A nanobody against a TraR/DksA family regulator from Rhizobacter sp.

A leucine in a cysteine-bearing loop is the most distinctive residue of the binding site on this target, a TraR/DksA family transcriptional regulator from Rhizobacter sp. The starting nanobody (VHH) meets it with both CDR2 and CDR3. All structures and binding outcomes here are computed predictions, with no affinity measurements behind them.

Target sequence: MSPLTAQQTRSLELLLIEREKQLDAEIASARDATRQRNDARLGDVTDRKEGADQDVTEEVAEAETGRDITELNAVQAARLRLGAGLYGRCLDCAEPIAYARLQAQPAASRCARCQTGHEEKLGQQR

Starting nanobody: QVQLQESGGGLVQPGGSLRLSCAASGTIVGLIPTGWYRQAPGKERELVASIFKNGATYYAESVEGRFTISRDNVKNTLYLQMNSLKPEDTAMYYCRDFENQSWGQGTQVTVSS

Predicted starting complex, target first:
Amino acid sequence: MSPLTAQQTRSLELLLIEREKQLDAEIASARDATRQRNDARLGDVTDRKEGADQDVTEEVAEAETGRDITELNAVQAARLRLGAGLYGRCLDCAEPIAYARLQAQPAASRCARCQTGHEEKLGQQR
Amino acid sequence: QVQLQESGGGLVQPGGSLRLSCAASGTIVGLIPTGWYRQAPGKERELVASIFKNGATYYAESVEGRFTISRDNVKNTLYLQMNSLKPEDTAMYYCRDFENQSWGQGTQVTVSS
């Protein structure tokens, strides 16, 4: 059973839908930009400085795209939880996630306490 | 990443029982939330049962009291014990990591007299 009111759930659903649209567009744009850079490399010999600058630019763009893809997966998973009536419950402890936390991070799957514990475990593995 | 493989489906008479298995592989710190969904022909997928990391369970109203979800942490395997099966339980059954969007191939359960 969902811990949110129907109005809260609808509001958060709209945020998830809008965020999904934004991420889809940004990922598509990043893929177009990568294609254009690859086409330019095939057509031209660049000097060493321009090649190094473009390599750094591509590394940053790939990192940003990777974060966007990770968030897109989280947003899509949150929408599936919403359809199953599980949205708003912490996947670790099953307790409600605060509405304010979901307003700020609609794709959150953990309450603040469990999110902190998860990040500590990841830090120990690194 | 977690990889999930469903098994244990089959043909069974009404009132019978089946035990579905979902083998999870890959390396993840701690237990991951997992659940069972089903999709009957011409219908949308529906959540059947889930088990949270802390062991709490959730069941769809249509299966409560008849199905039991459980997990074997040594084998990294999720189970769905299905008792008192009815023709309306006929569906393709899928297990799922709630944080992973991939769907497996599923396992068919057919309840037919």

Numbering is sequential along each chain and follows no antibody scheme. The leucine is target L91. Mutations are always in the binder, and each design is built on and compared with the incumbent, the best design so far.

Design 1. V29I and E99Y alter the starting nanobody. In CDR1, V29 rests against target Q125; in CDR3, E99 touches target L91 and forms a salt bridge with R110. In this variant, the predicted interaction with the target is weakened. No reliable pose emerges, so the new contacts are unknown. Tyrosine cannot supply the charge that pairs with R110, a plausible cost, although V29I may also contribute.

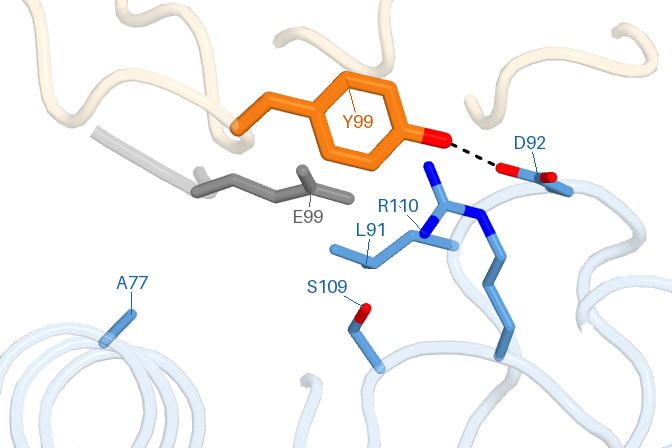
E99Y near target L91, S109 and R110, with the old side chain in gray, the new one in orange and target residues in blue. Only one of the repeated predictions is pictured each time, with dashes for its possible hydrogen bonds; the text counts only contacts that most of the models share.

Design 2. F52R replaces a CDR2 ring that lies against target C90, L91 and A94, and R96F replaces a CDR3 arginine that only grazes target L80. The prediction is that this variant may well bind less tightly than the incumbent. Its placement is uncertain. A charged arginine seems ill suited to the largely nonpolar patch under F52, but the two mutations are not separated.

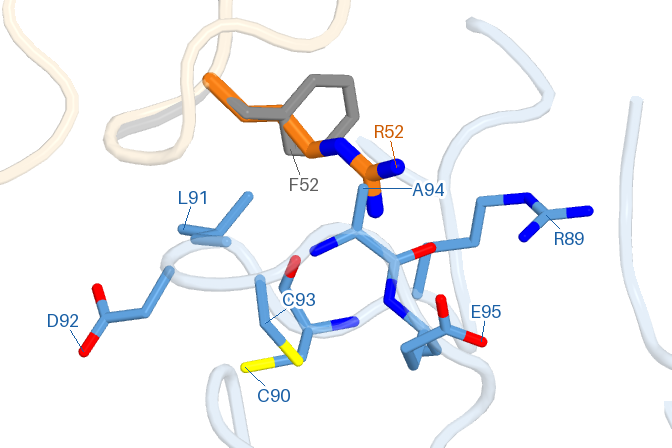
F52R beside target C90, L91 and A94, with the two designs superposed.

Design 3. F52K and K53Y change adjacent CDR2 residues. F52 covers the same loop patch, while K53 touches target D92 and makes a backbone-to-backbone hydrogen bond with L91. The sequence containing both is predicted to bind more loosely, and it yields no dependable pose. Tyrosine could in principle keep the backbone bond, so losing the ring at 52, or the positive charge beside D92, is the likelier cost.

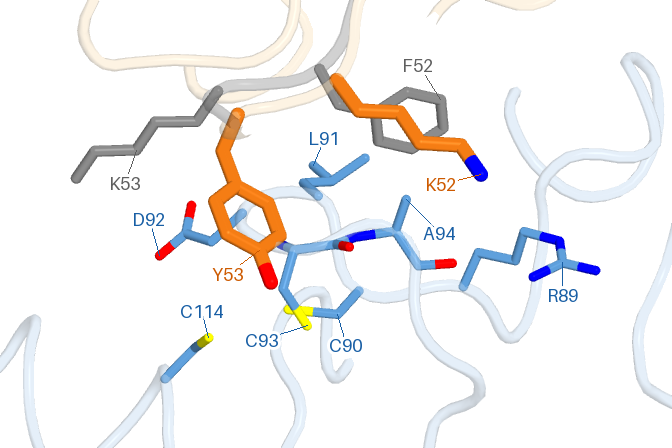
F52K and K53Y by target L91, D92 and A94, with the two designs superposed.

Design 4. F52N and E99D shorten two binder side chains that touch target L91, the second of which also pairs with R110. By prediction, this is probably a worse binder. The complex is again poorly defined. Asparagine offers little nonpolar surface, and aspartate keeps the charge but may lack the reach of glutamate. The starting nanobody remains the incumbent.

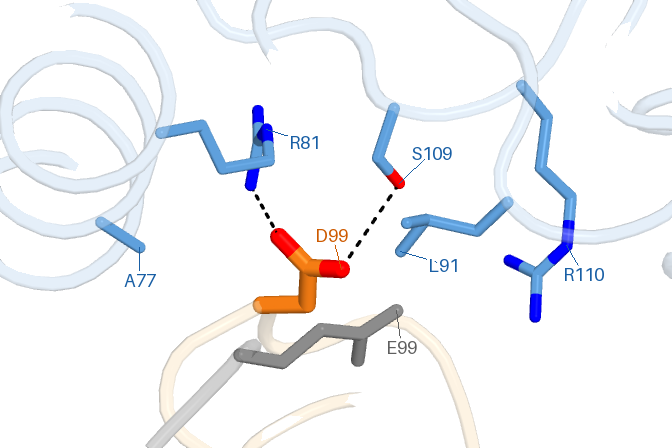
E99D near target L91, S109 and R110.

Design 5. I28K and V29Q make CDR1 more polar. I28 has no persistent target contact, and V29 touches target Q125. This form of the binder is predicted to grip the target more tightly, and it becomes the incumbent. Neither new residue holds a steady contact, so the interface does not explain the gain.

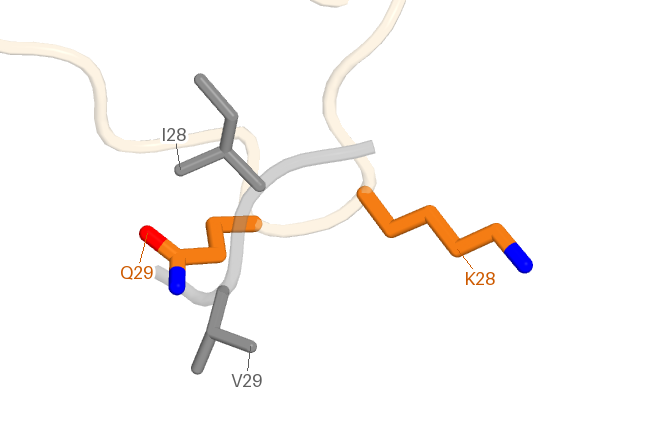
I28K and V29Q, with the two designs superposed and no target residue near enough to draw.

Design 6. F52L and R96P come next. In the incumbent, F52 spans target L86, R89, C90, L91 and A94, and R96 leans on target L80. The predicted interaction is greatly weakened, with no trustworthy pose. Leucine is nonpolar but may be too small to cover what the ring covers. Proline could also distort the base of CDR3, so neither mutation can be blamed alone.

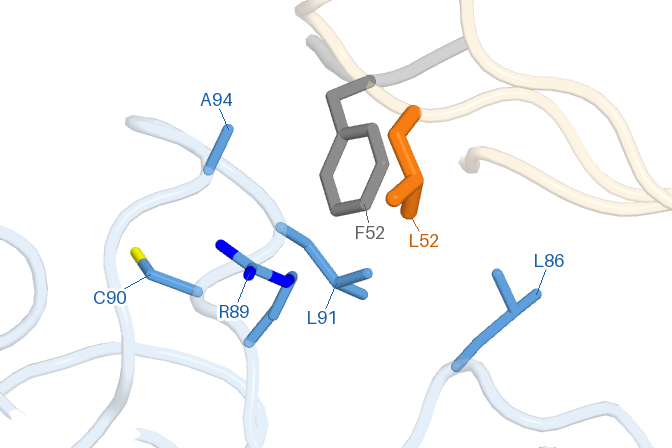
F52L among target L86, R89, C90, L91 and A94.

Design 7. K28T and Q29L replace two CDR1 residues that make no steady target contact. In the modelling, this variant may well bind far less tightly than the incumbent. It cannot be placed reliably, and no known contact accounts for the drop. An indirect effect on the shape of CDR1 is possible.

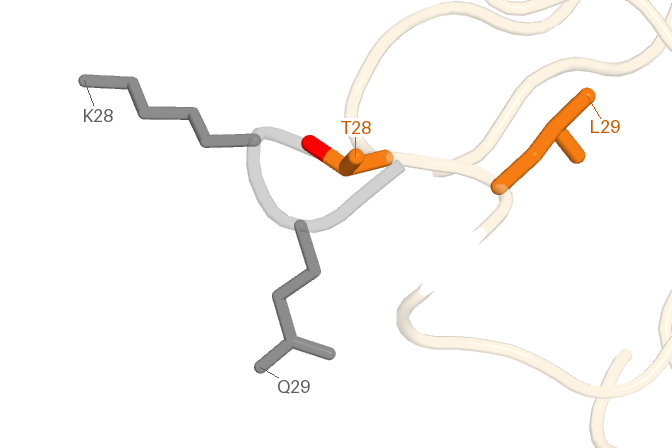
K28T and Q29L, with the two designs superposed and no target residue within drawing range.

Design 8. K53R is paired with D97Y. K53 bonds to the target L91 backbone, touches D92 and sits near the like-charged R110, while binder D97 has no lasting contact. The sequence containing them is predicted to bind more loosely. R53 adds a salt bridge and a backbone bond with target D92, and Y97 hydrogen bonds to R110. However, R53 lies near both target R110 and K121, and CDR3 loses contacts with target Q76, L80 and R81. Repulsion and a disturbed CDR3 may outweigh the new bonds.

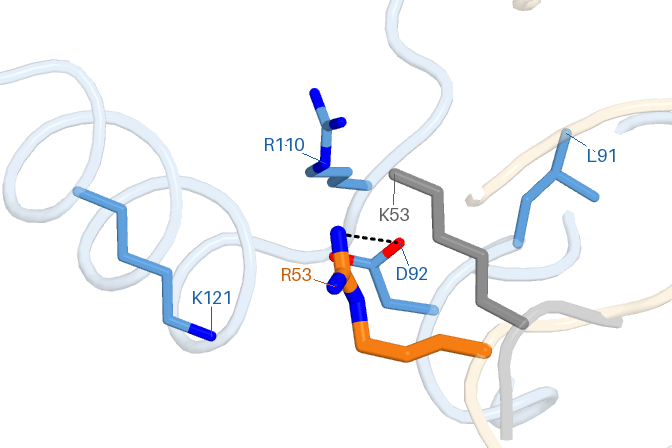
K53R with target L91, D92, R110 and K121.

Design 9. R96Y and Q101M both fall in CDR3. R96 touches target L80, while Q101 touches Q76 and hydrogen bonds to the A77 backbone. The prediction marks this as probably a better binder, and both mutations are carried forward. M101 lies along target N73, A74 and A77, whereas Y96 only brushes A77. Binder Y58 gains a hydrogen bond to the target A84 backbone, and binder F98 loses its backbone bond to R81. Methionine plausibly suits this alanine-bearing helix face, though its effect is not isolated.

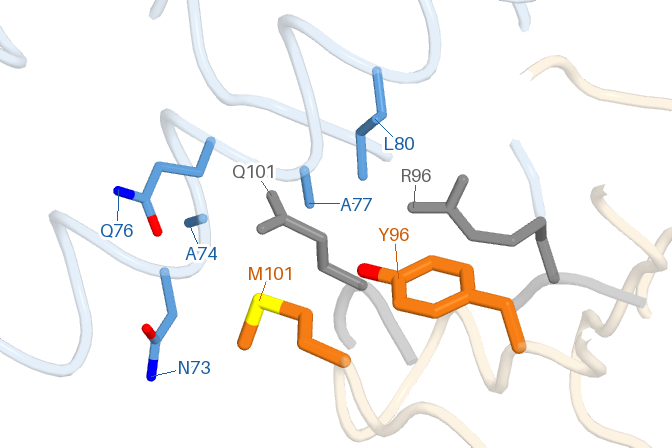
R96Y and Q101M along target N73, A74, Q76, A77 and L80.

Design 10. Q29L, P33L, Y58E and Y96L span all three CDRs. Q29 has no steady contact, P33 touches target L91, Y58 rests on L86 and bonds to the A84 backbone, and Y96 grazes A77. This form is predicted to grip more tightly and becomes the incumbent. L33 reaches both target L86 and L91, E58 forms a salt bridge with R89, and L96 meets L80. Leucine-to-leucine packing and the charge pair probably share the credit. L29 makes no steady contact, but its presence suggests that Q29L, also part of design 7, is tolerated in this setting.

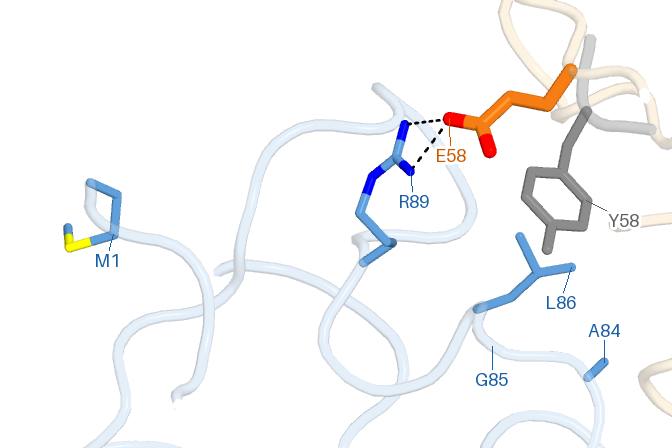
Y58E near target A84, L86 and R89.

Design 11. I32P changes a CDR1 residue with no steady contact, and A56K changes a CDR2 residue that just reaches target A94. The predicted interaction is strengthened, and both are kept. P32 settles against target L91, and K56 lies on A94 despite the nearby positive charge of R89. Binder L29 now meets H118, K121 and L122 on the target's C-terminal helix. Proline may hold CDR1 in a shape that reaches both surfaces, although K56 could contribute too.

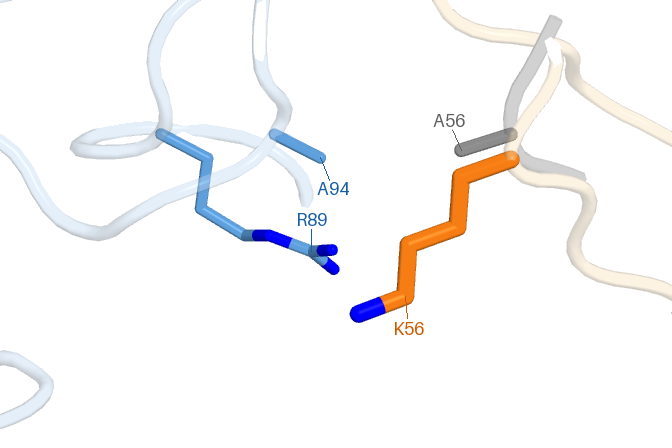
A56K beside target R89 and A94.

Design 12. K28D and E58L both alter charge. K28 now makes a backbone hydrogen bond to target Q125 and sits near the like-charged R126, while E58 pairs with R89. By prediction, this variant may well bind less tightly than the incumbent. D28 finds no steady partner despite its complementary charge, L58 touches R89 without a salt bridge, and binder L29 leaves target H118 and K121. Losing the charge pair and loosening CDR1 are both plausible causes.

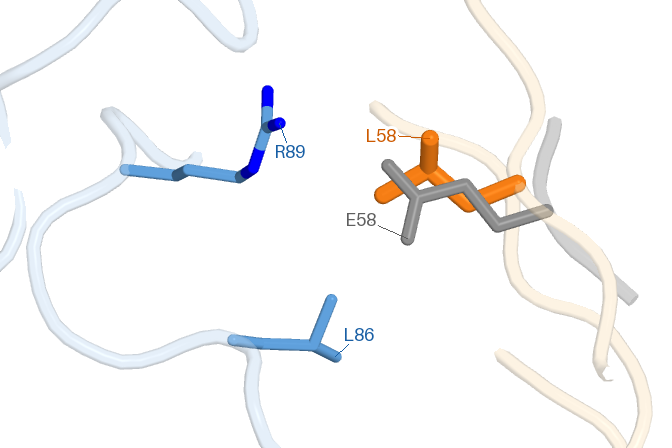
E58L next to target L86 and R89.

Design 13. K53D and E58W replace the lysine that touches target D92 and the glutamate that pairs with R89. The sequence containing them is predicted to bind much more loosely. D53 keeps the backbone bond to target L91 but brings negative charge up against D92, and W58 rests on L86 with no salt bridge. Binder N54 and K56 also lose packing on the target loop. The poorer charge match at both positions probably outweighs new framework contacts with target L80 and A84.

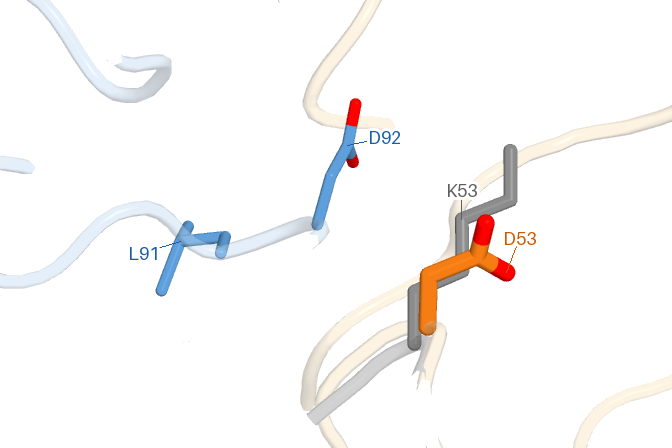
K53D beside target L91 and D92.

Design 14. L29D and L33I alter CDR1, where L29 contacts target H118, K121 and L122, and L33 bridges L86 and L91. This is probably a much worse binder, according to the prediction. D29 only skims target Q125, I33 keeps L91 but not L86, and binder P32 loses L91. Aspartate likely cannot replace leucine's packing on the helix, and isoleucine's branching close to the backbone may limit its reach.

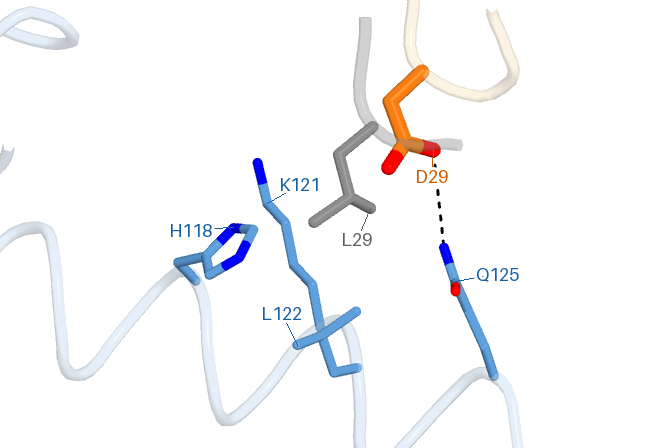
L29D near target H118, K121, L122 and Q125.

Design 15. L29I, L33T, K53N and L96T are made together. L29 lies on the target's C-terminal helix, L33 on L86 and L91, K53 against L91 and D92, and L96 on L80. This form is predicted to grip far less tightly. T33 and N53 add hydrogen bonds to the target L91 backbone and to D92, respectively. Yet I29 touches only Q125, T96 hardly reaches L80, and binder P32 and K56 lose their packing. The polar gains apparently fail to repay the lost nonpolar contact.

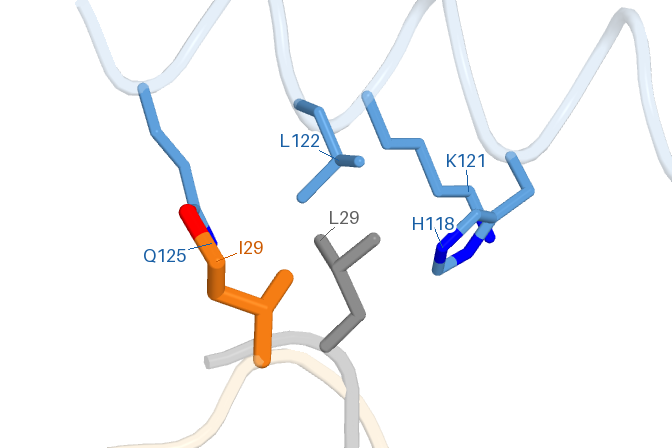
L29I near target H118, K121, L122 and Q125.

Design 16. L29I, L33P, S50G and E58W replace the two CDR1 leucines, a serine that grazes target L86, and the glutamate paired with R89. The predicted interaction is greatly weakened. The pose shifts, with I29 and G50 making no steady contact, P33 retaining only target L91, and W58 lying on A84 and L86. Binder framework residue L47 gains target L80, R81 and A84, which seems poor compensation for the lost CDR1 packing and salt bridge.

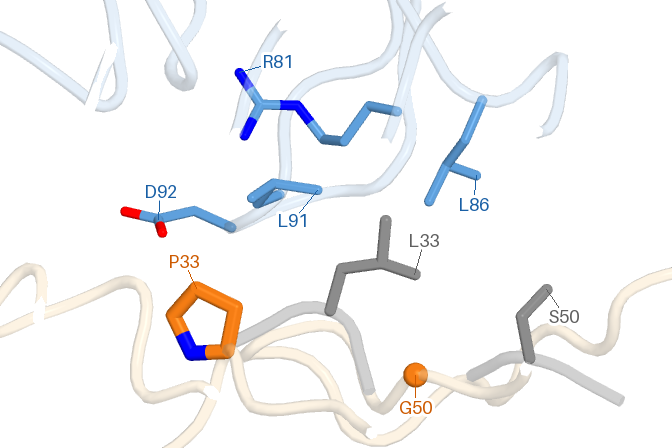
L33P and S50G near target R81, L86, L91 and D92.

Design 11 is the best overall, with a confidently modelled interface and far better predicted binding than the starting nanobody. It carries I28K, V29L, I32P, P33L, A56K, Y58E, R96L and Q101M.

Final sequence: QVQLQESGGGLVQPGGSLRLSCAASGTKLGLPLTGWYRQAPGKERELVASIFKNGKTEYAESVEGRFTISRDNVKNTLYLQMNSLKPEDTAMYYCLDFENMSWGQGTQVTVSS

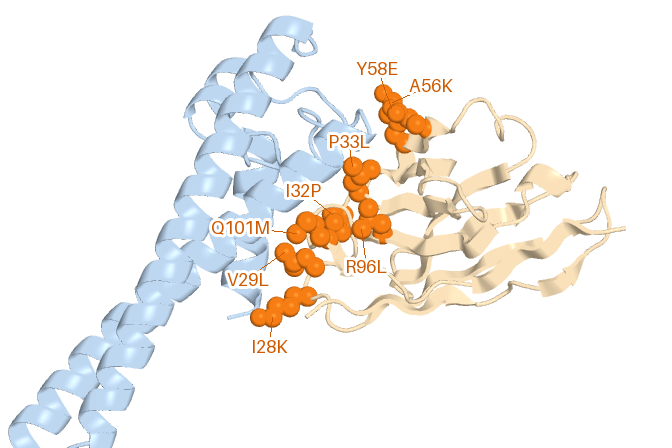
The whole final complex, with the target in pale blue, the binder in pale orange and side chains that differ from the start as orange spheres.

The predictions favor a binder that surrounds target L91 and neighbouring L86 with nonpolar side chains, supplied here by P32, L33, F52 and F98. Every design replacing F52 fares worse, though each carries a second mutation. Binder K53 and N54 hold the target's L91 to C93 stretch through backbone hydrogen bonds. On the flanking helices, the favored residues are leucine at binder 29 against target H118, K121 and L122, leucine at 96 against L80, and methionine at 101 along N73, Q76 and A77. Glutamates at binder 58 and 99 pair with target R89 and R110, and lysine is favored at 28 and 53.

The predictions disfavor an acid beside target D92, removal of either glutamate, and shorter or β-branched replacements for the leucines. Extra hydrogen bonds do not appear to compensate for lost packing. Because every design changes several residues, these preferences rest on combinations and remain inferences for any single position.